Designing a minibinder for MbtK

The target is the bacterial lysine N-acyltransferase MbtK.

Target sequence: MGAVIRGTLTAVRPATEADVDMLVAWHADPEVARFWDGETFTREEMRERLARREVDPYVVERDGAPIGYVQAWRSDDGGGGLDMFLVPNARGAGAGPDAARALATYLRHEDGWTRVTVDPYVWNDAAIRAWERAGFVTVERRPPDDEHTSSWLLMVFDGQRGASGERRA

Starting binder sequence: MMTPEERVRAIYDKNYDPEKKGFAGLDPAKFSKEELQILEDLALEGIEAAQILFFQLQRLARGDRGYFFFF

Modelled complex:
């Protein structure tokens, strides 16, 4: 944590206290968060979320402007996973896959993570395609469980997929 | 003769506690397996209302990690 991680299109930097008001606003905006009834975090709740020990929070930037949020969850087994969103006007232009690839690569090679995963719902085609472009590969389809109220995919970062569409020999 | 959106609304209304506000009115544990399967089928068919409800239920089921994937 602390380093600015650079992709081809984006930069991924640690979220700080200076980002709290922006993150509160993003989470309250139905165009960003797409909640049915809209739920907000207070500033204090957002600070608490940014301070959790098992979560590394990041802001995604393009051309110096913040365009999204990603967090990396550490597991006790030396790996972990990602959760991510972009603001609506940044979607569909490759920024999400670029940031996700850069962060996952950093975690695997610079931060010692043994594995990086994501767990999109099976009906979330846009997220699945974006994760594939970022270099994640589906390894299992799983049924609902305590944390997933719908069927979901376990996807693992490979790093050699997505950029060319072919595996490295 | 319900539309898919009306089906989602009916499941929401059945499980929503109107004496609470916002997310506090929903509890993922109160949704039956049959209701969740109906919602999943609708989400697979592209019914946005079902997809949004699943994102809200995901957040509630996962607490602080209950985030969504929007690219």
């Amino acid at each position: 944590m602390g380093a600015v991680i650079r992709g081809t299109l984006t930069a991924v930097r640690p979220a700080t206290e200076a980002d709290v008001d922006m993150l509160v606003a993003w989470h309250a905006d139905p165009e960003v968060a797409r909640f049915w009834d809209g739920e907000t975090f207070t500033r204090e709740e957002m600070r608490e979320r940014l301070a959790r020990r098992e979560v590394d929070p990041y802001v995604v930037e393009r051309d110096g402007a913040p365009i999204g949020y990603v967090q990396a969850w550490r597991s006790d087994d030396g790996g972990g996973g990602l959760d991510m969103f972009l603001v609506p006007n940044a979607r569909g232009a490759g920024a999400g896959p670029d940031a996700a690839r850069a962060l996952a690569t950093y975690l695997r090679h610079e931060d010692g993570w043994t594995r990086v995963t994501v767990d999109p719902y099976v009906w979330n085609d846009a997220a699945i395609r974006a994760w594939e472009r970022a270099g994640f590969v589906t390894v299992e389809r799983r049924p609902p469980d305590d944390e997933h109220t719908s069927s979901w995919l376990l996807m693992v970062f490979d790093g050699q997929r997505g950029a060319s569409g072919e595996r490295r020999a | 003769m319900m539309t898919p959106e009306e089906r989602v609304r009916a499941i929401y209304d059945k499980n929503y506690d109107p004496e609470k506000k916002g997310f506090a009115g929903l509890d993922p544990a109160k949704f039956s397996k049959e209701e969740l399967q109906i919602l999943e089928d609708l989400a697979l068919e592209g019914i946005e209302a079902a997809q949004i409800l699943f994102f809200q239920l995901q957040r509630l089921a996962r607490g602080d990690r209950g985030y969504f994937f929007f690219f």

Every structure and binding outcome here is predicted by computation, and none has been measured.

Is the Y12K variant better, worse or the same as the starting design at binding the target?

Prediction: Far worse. In the binder's first helix, Y12 rests against the target's W36 and hydrogen bonds to its D37. With lysine there, the binder has no reliable placement. Lysine could pair with an aspartate, but in this particular design that apparently does not make up for the lost ring.

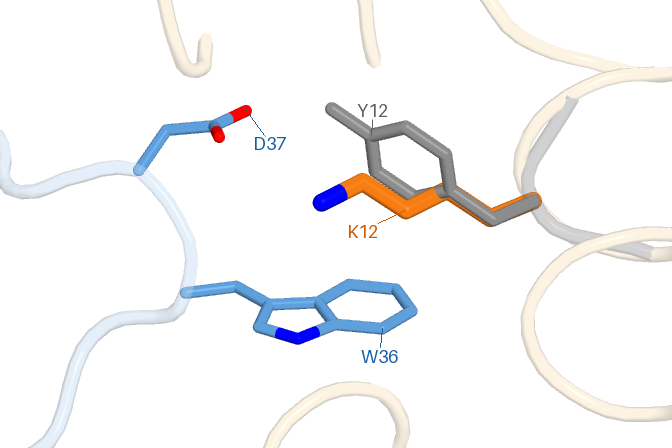
Y12K laid onto the earlier pose, with the old side chain in gray, the new one in orange and target residues W36 and D37 in blue. Dashes in these pictures mark polar contacts in a single prediction; the text follows the consensus of the predictions, so the two can differ.

What does F71Q do to binding?

Prediction: It impairs binding severely. F71, the binder's last residue, lies among the target's M84, G96, A127, A130 and W131, a largely nonpolar patch. The glutamine variant yields no convincing complex, plausibly because a polar amide gains little from leaving water for such a surface.

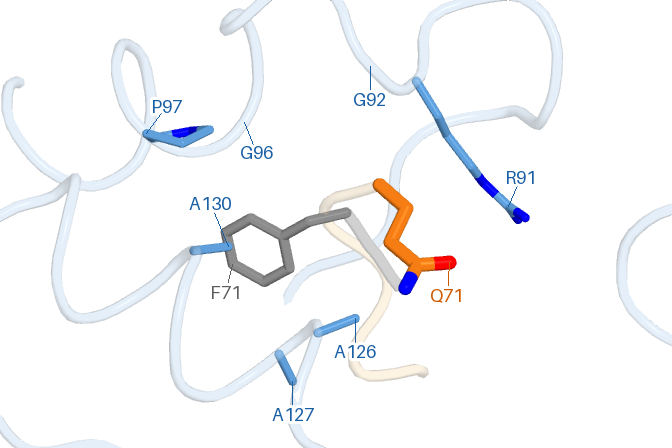
F71Q, with target residues including R91, G96, A127 and A130.

Is F54Y likely to hurt the interaction with the target?

Prediction: Yes, badly. F54, in the binder's third helix, sits against the target's W123, T149 and S150. Tyrosine adds only a hydroxyl, yet the binding arrangement becomes uncertain. The tip of the ring may have neither room nor a suitable partner for a polar group.

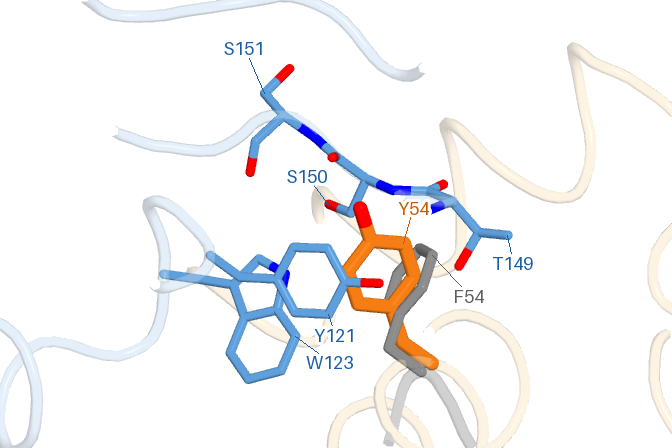
F54Y laid onto the earlier pose, near target residues W123, T149 and S150.

Does E40Q/A43L bind better, worse or about as well as the starting design?

Prediction: Far worse. Both positions are in the binder's second helix, where E40 hydrogen bonds to the target's S150 and S151 and A43 touches its W123. The variant cannot be placed with confidence. A neutral amide may accept those bonds less strongly, or leucine may crowd the tryptophan, but this step cannot separate the two.

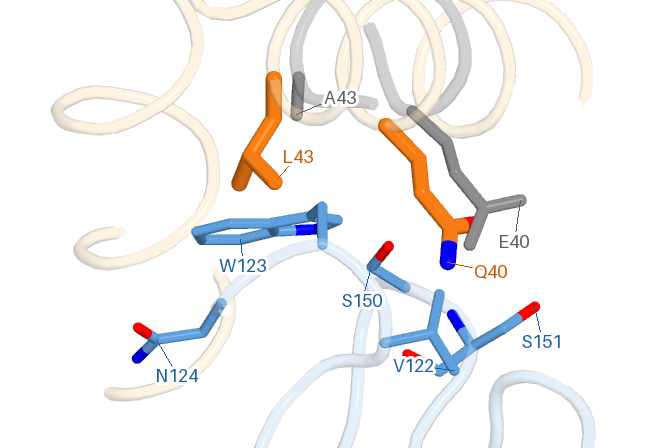
E40Q/A43L laid onto the earlier pose, near target residues W123, S150 and S151.

How does R9Q/F23L affect binding?

Prediction: It enhances binding. The binder's loop residue F23 lies against the target's F35 and E39. Leucine instead meets D37 and E39, and its backbone hydrogen bonds to E39, so the smaller side chain may let the loop settle closer. Position 9, in the binder's first helix, has no lasting target contact before or after, though an indirect contribution remains possible. Both replacements are carried forward in the best design so far.

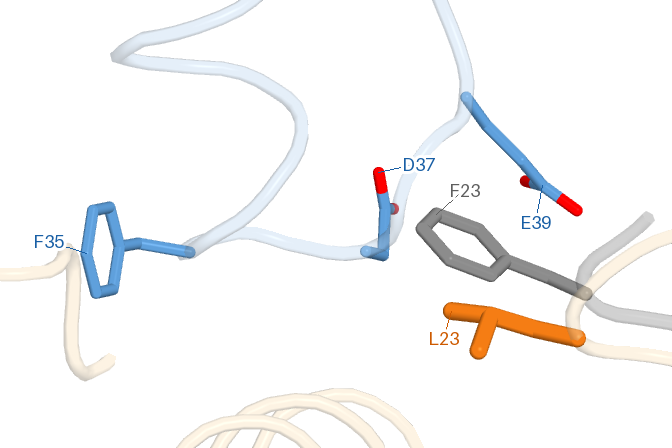
F23L, with target residues F35, D37 and E39.

Would I38E/Y67F be expected to hurt the interaction?

Prediction: Yes, greatly. Y67, in the binder's tail, hydrogen bonds to the target's H27 and R49 and nestles among its W36, Y69, Q71, D83 and F85. Phenylalanine lacks the hydroxyl for such bonding. The binder's I38 has no steady contact with the target, but a charge there could disturb the second helix. No dependable complex emerges, and this pair alone does not show which replacement is responsible.

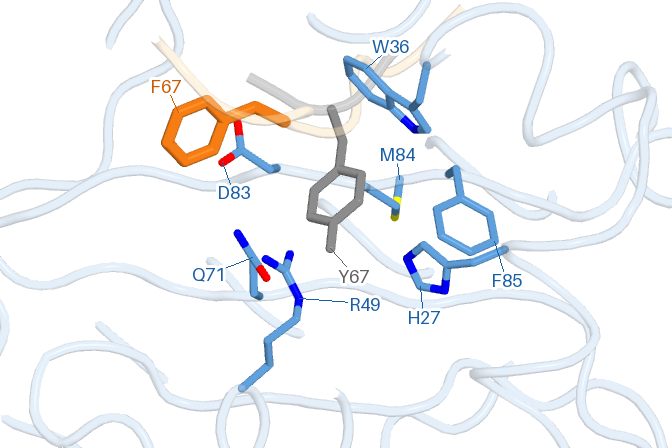
Y67F, with target residues including H27, W36, R49 and F85.

Is L44F/R65M better, worse or the same as the best design so far?

Prediction: Far worse. L44, in the binder's second helix, fits against the target's V122 and W123, while R65 in the binder's tail lies on the target's W73. The variant has no well-defined position on the target. Phenylalanine may be too bulky, or the tail may need its positive charge near the target's acidic residues.

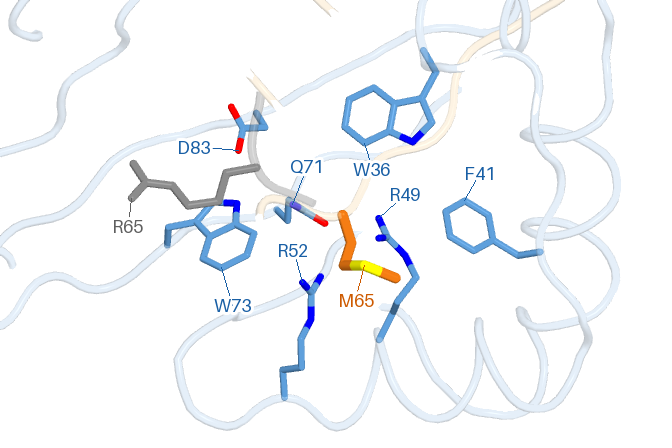
R65M laid onto the earlier pose, with target residues including Q71, W73 and D83.

What happens to binding with A43N/Y67W?

Prediction: It weakens sharply. Asparagine puts a polar group where the binder's A43 meets the target's W123. Tryptophan puts a larger ring system where the binder's Y67 hydrogen bonds to the target's H27 and R49. Either could spoil a close fit, and with no trustworthy bound structure, neither can be singled out.

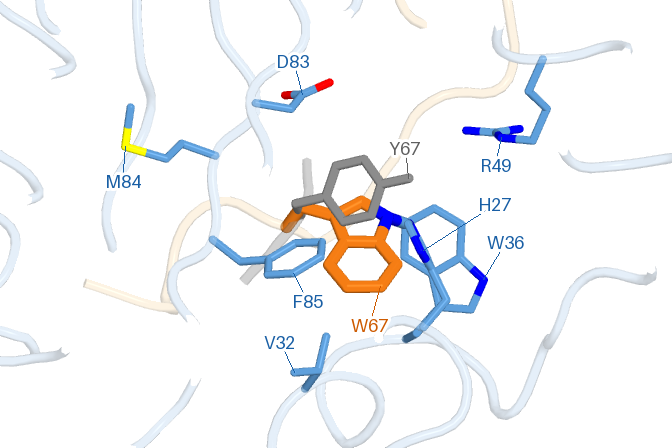
Y67W, with target residues including H27, W36, R49 and D83.

Is F70I likely to harm the interaction?

Prediction: Yes, severely. In the best design so far, the tail residue F70 only grazes the target's M84, F85 and L86, yet the isoleucine variant has no reliable placement. Such light contacts do not explain so large a loss.

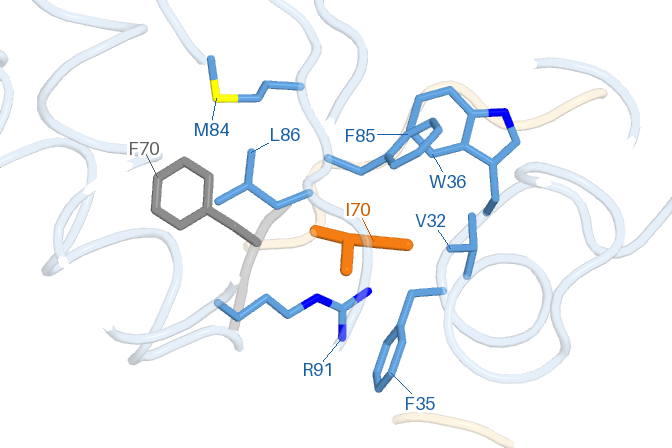
F70I, with target residues including M84, F85 and L86.

Does F54R come out better, worse or level with the best design so far?

Prediction: Far worse. Arginine puts a long, charged side chain where the binder's phenyl ring meets the target's W123, T149 and S150, and the complex becomes uncertain. Together with F54Y, this suggests that the site prefers a plain nonpolar ring to anything with a polar tip.

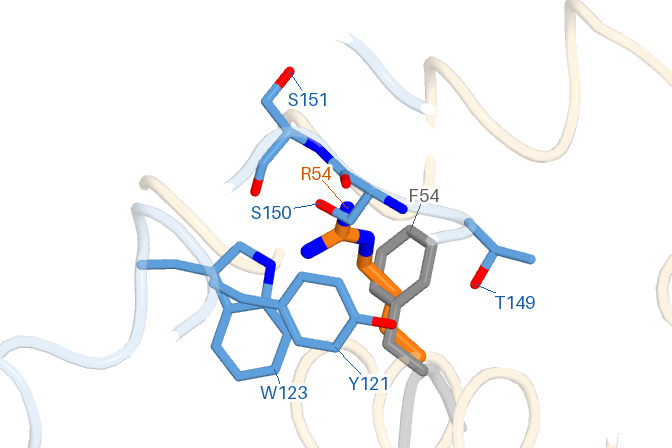
F54R laid onto the earlier pose, near target residues Y121, W123, T149 and S150.

What does Y67F do to binding on its own?

Prediction: It impairs binding severely. The ring remains, but without its hydroxyl the binder finds no convincing fit. The likely cause is the loss of hydrogen bonds to the target's H27 and R49, which may hold the tail in position. This replacement is enough to account for the I38E/Y67F result, leaving the effect of I38E unknown.

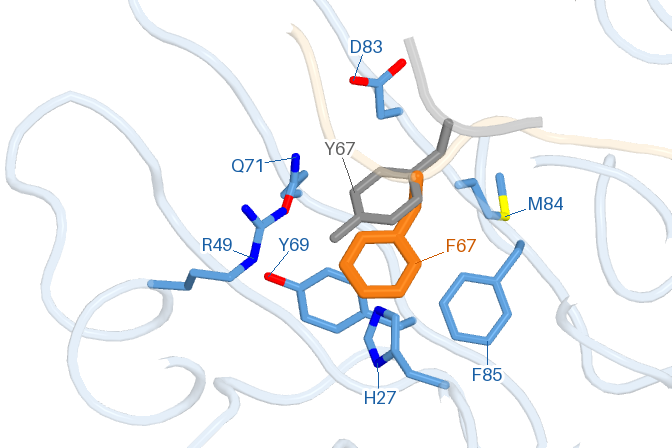
Y67F, with target residues including H27, R49, Y69 and Q71.

With R9Q/F23L in place, is Y12K likely to hurt the interaction?

Prediction: No, it should help. In this design the binder's Y12 no longer has a steady target contact, so there is less to lose, and lysine brings a positive charge just within reach of the target's D37. Elsewhere, the binder's R59 is relieved of a close approach to the like-charged target residue R49. The binder's D64 loses its salt bridge to that arginine, and its Y67 loses contact with the target's W36.

The same replacement ranks far worse in the starting design, which shows how much a side chain's value depends on the rest of the binder. Y12K is carried forward.

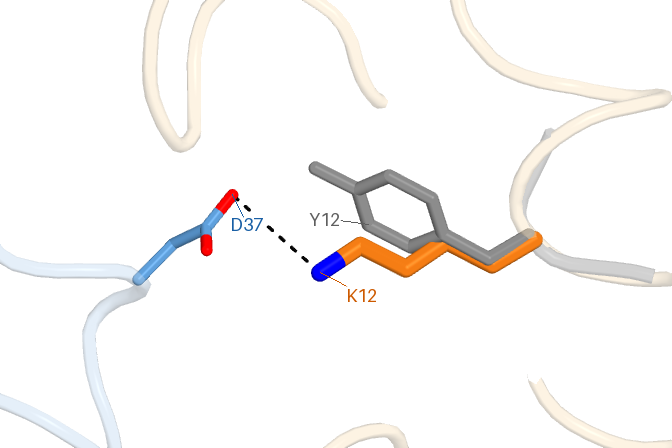
Y12K, with target residue D37.

Is E40F better, worse or the same as the best design so far?

Prediction: Worse. The binder's E40 forms a salt bridge with the target's R141 and hydrogen bonds to S150 and S151, including the S151 backbone. Phenylalanine gives these up to lie against the target's V122 and W123, while the binder's L44 loses touch with V122. The binder's R59 and F70 gain some packing, but this apparently cannot replace a well-matched polar network.

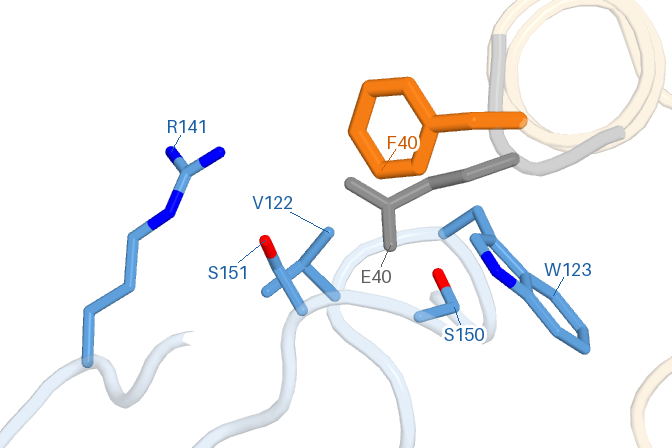
E40F, with target residues V122, W123, R141, S150 and S151.

What effect does L60V/G63P have on binding?

Prediction: It enhances binding. In the loop after the binder's third helix, G63 has no lasting target contact, whereas P63 makes a backbone hydrogen bond to the target's R49. Further along, the binder's D64 and F71 gain backbone hydrogen bonds to the target's Q71 and G92, respectively. The binder's R65 settles against the target's D83, though its R62 loses a salt bridge to the target's E147.

Proline restricts a backbone that glycine leaves flexible, so it may help shape the tail for binding. Position 60, in the third helix, stays clear of steady target contact but could contribute indirectly. Both replacements are carried forward.

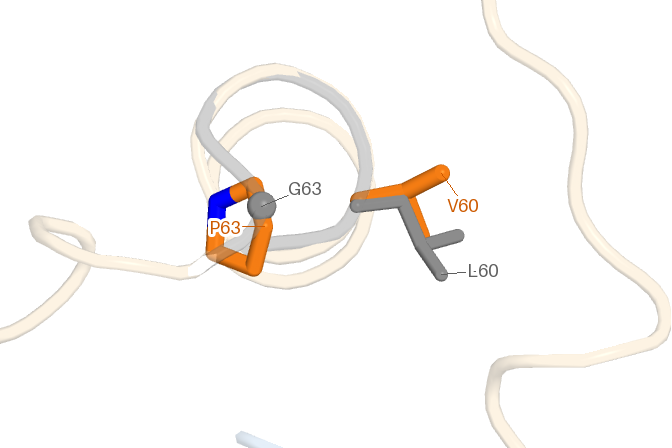
L60V/G63P on the binder, with no target residue close enough to be drawn.

Is E40R/A43L likely to weaken the interaction?

Prediction: Yes, greatly. Arginine reverses the charge that pairs the binder's E40 with the target's R141, and leucine adds bulk beside the target's W123. The variant cannot be placed reliably. Repulsion is a reasonable explanation, but A43L also appears in the unfavorable E40Q/A43L pair and may share the blame.

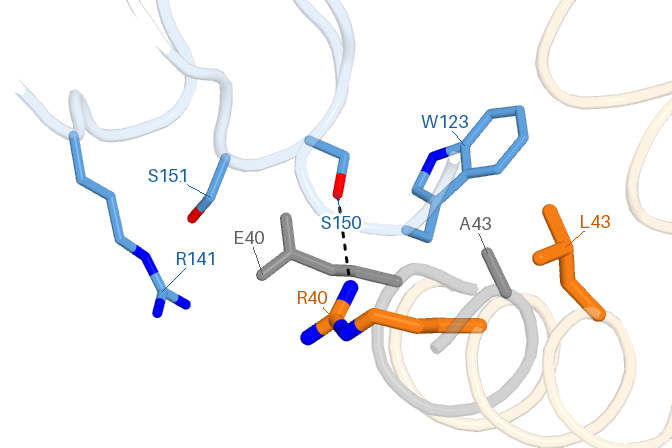
E40R/A43L, with target residues W123, R141, S150 and S151.

Does F70V bind better, worse or about as well as the best design so far?

Prediction: About as well. The binder's F70 now occupies the target patch of M84, G96, A130 and W131, which its neighbor F71 holds in the starting design. Valine only brushes the target's R91. The binder's F71 also loses its backbone bond to the target's G92, while its Q56 gains contact with the target's D37. These contacts do not explain why valine is tolerated here when isoleucine is so costly in an earlier design. F70 stays.

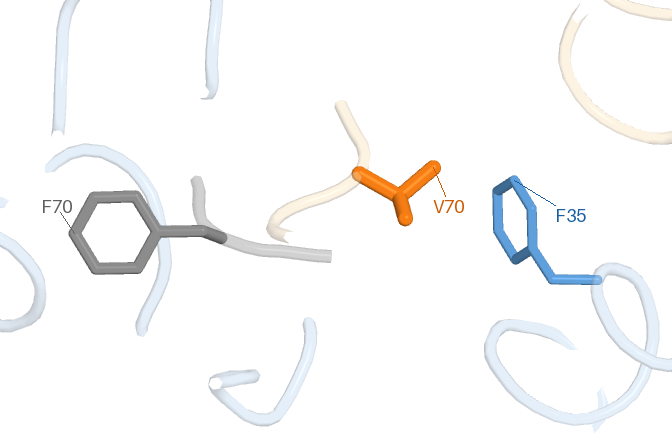
F70V, with the old binder laid onto the new pose and target residue F35 drawn.

What does G22K/F71W do to binding?

Prediction: It leaves binding about the same. The binder's loop residue G22 skims the target's D37 and E39, whereas lysine lies along that acidic stretch and hydrogen bonds to the G38 backbone. At binder position 71, tryptophan trades contacts with the target's R91 and G92 for its A127, A130 and W131. The binder's I52 and Q56 also gain contacts around the target's R34. Added contacts need not add up to a better design, and neither replacement is kept.

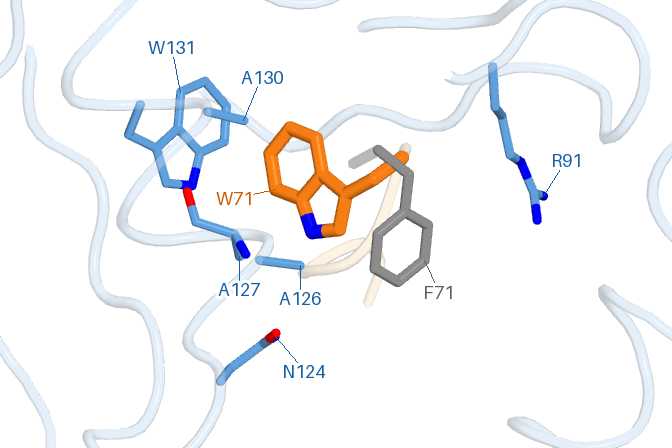
F71W, with target residues including R91, A127, A130 and W131.

Would K21A be expected to hurt the interaction?

Prediction: No, it probably stays the same. This binder loop position makes only glancing contact with the target's E39, as either lysine or alanine. The opposite charges seem to contribute little at such a loose contact. The design keeps K21.

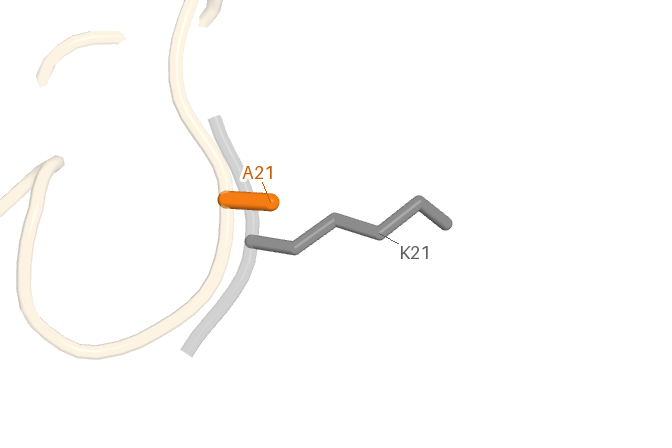
K21A on the binder, with no target residue close enough to be drawn.

Is Q56Y/F71N better, worse or the same as the best design so far?

Prediction: Far worse. Q56, in the binder's third helix, lightly touches the target from R34 to D37, and the binder's F71 rests on the target's R91 with a backbone bond to G92. The variant gives no dependable complex. A polar residue at position 71 echoes F71Q, but tyrosine could also crowd the target at position 56, so the cause is unresolved.

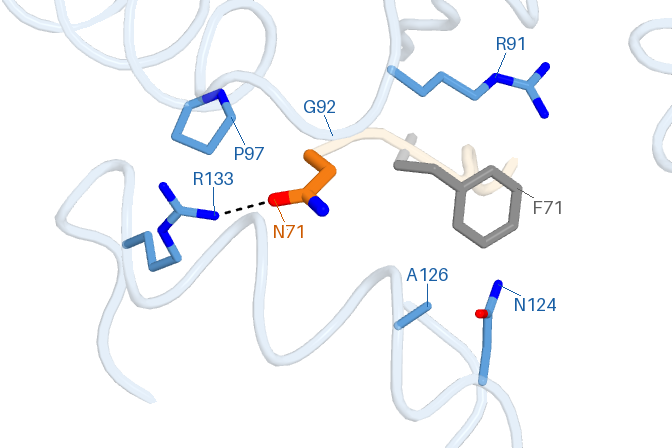
F71N, with target residues including R91, G92 and P97.

The best design overall carries R9Q/Y12K/F23L/L60V/G63P. It is predicted to bind far better than the starting design, and its interface is modelled with confidence.

Final binder sequence: MMTPEERVQAIKDKNYDPEKKGLAGLDPAKFSKEELQILEDLALEGIEAAQILFFQLQRVARPDRGYFFFF

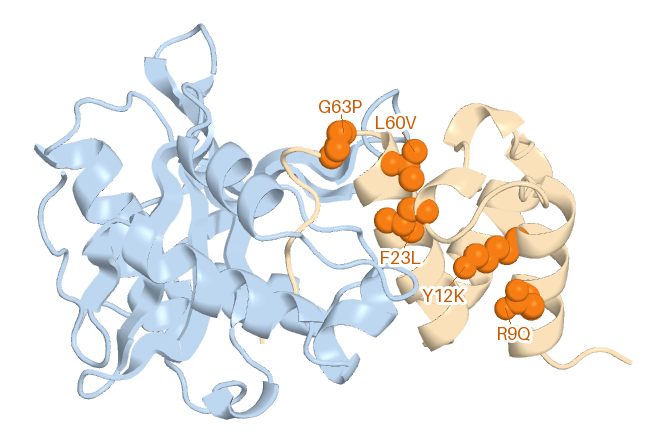
The final complex, with the target in pale blue, the binder in pale orange and the side chains that differ from the start as orange spheres.

The predictions favor a binder that surrounds the target's W123 with closely fitting nonpolar side chains, here A43, L44, F54 and F55. Position 54 does best as phenylalanine, with both tyrosine and arginine strongly disfavored. Larger residues at 43 and 44 look risky, though they appear only in paired replacements. Beside this cluster, binder position 40 favors a glutamate that can engage the target's R141, S150 and S151.

In the binder's tail, the predictions favor tyrosine at 67, hydroxyl included, facing the target's H27 and R49. The binder's R62 and R65 both form salt bridges with the target's D119, and R65 also pairs with its D83. Proline at 63 is favored together with valine at 60. Position 71 appears to suit an aromatic side chain over a polar amide, while phenylalanine is the safest choice at 70, given the mixed results there.

Near the target's D37 and E39, the predictions favor the binder's L23, introduced with Q9, and its K12, which forms a salt bridge with D37 in the final model. That lysine helps only in the design that already has R9Q/F23L. The main things to avoid are putting polar groups in place of the binder's F54 or F71, and stripping the polar groups from its E40 or Y67.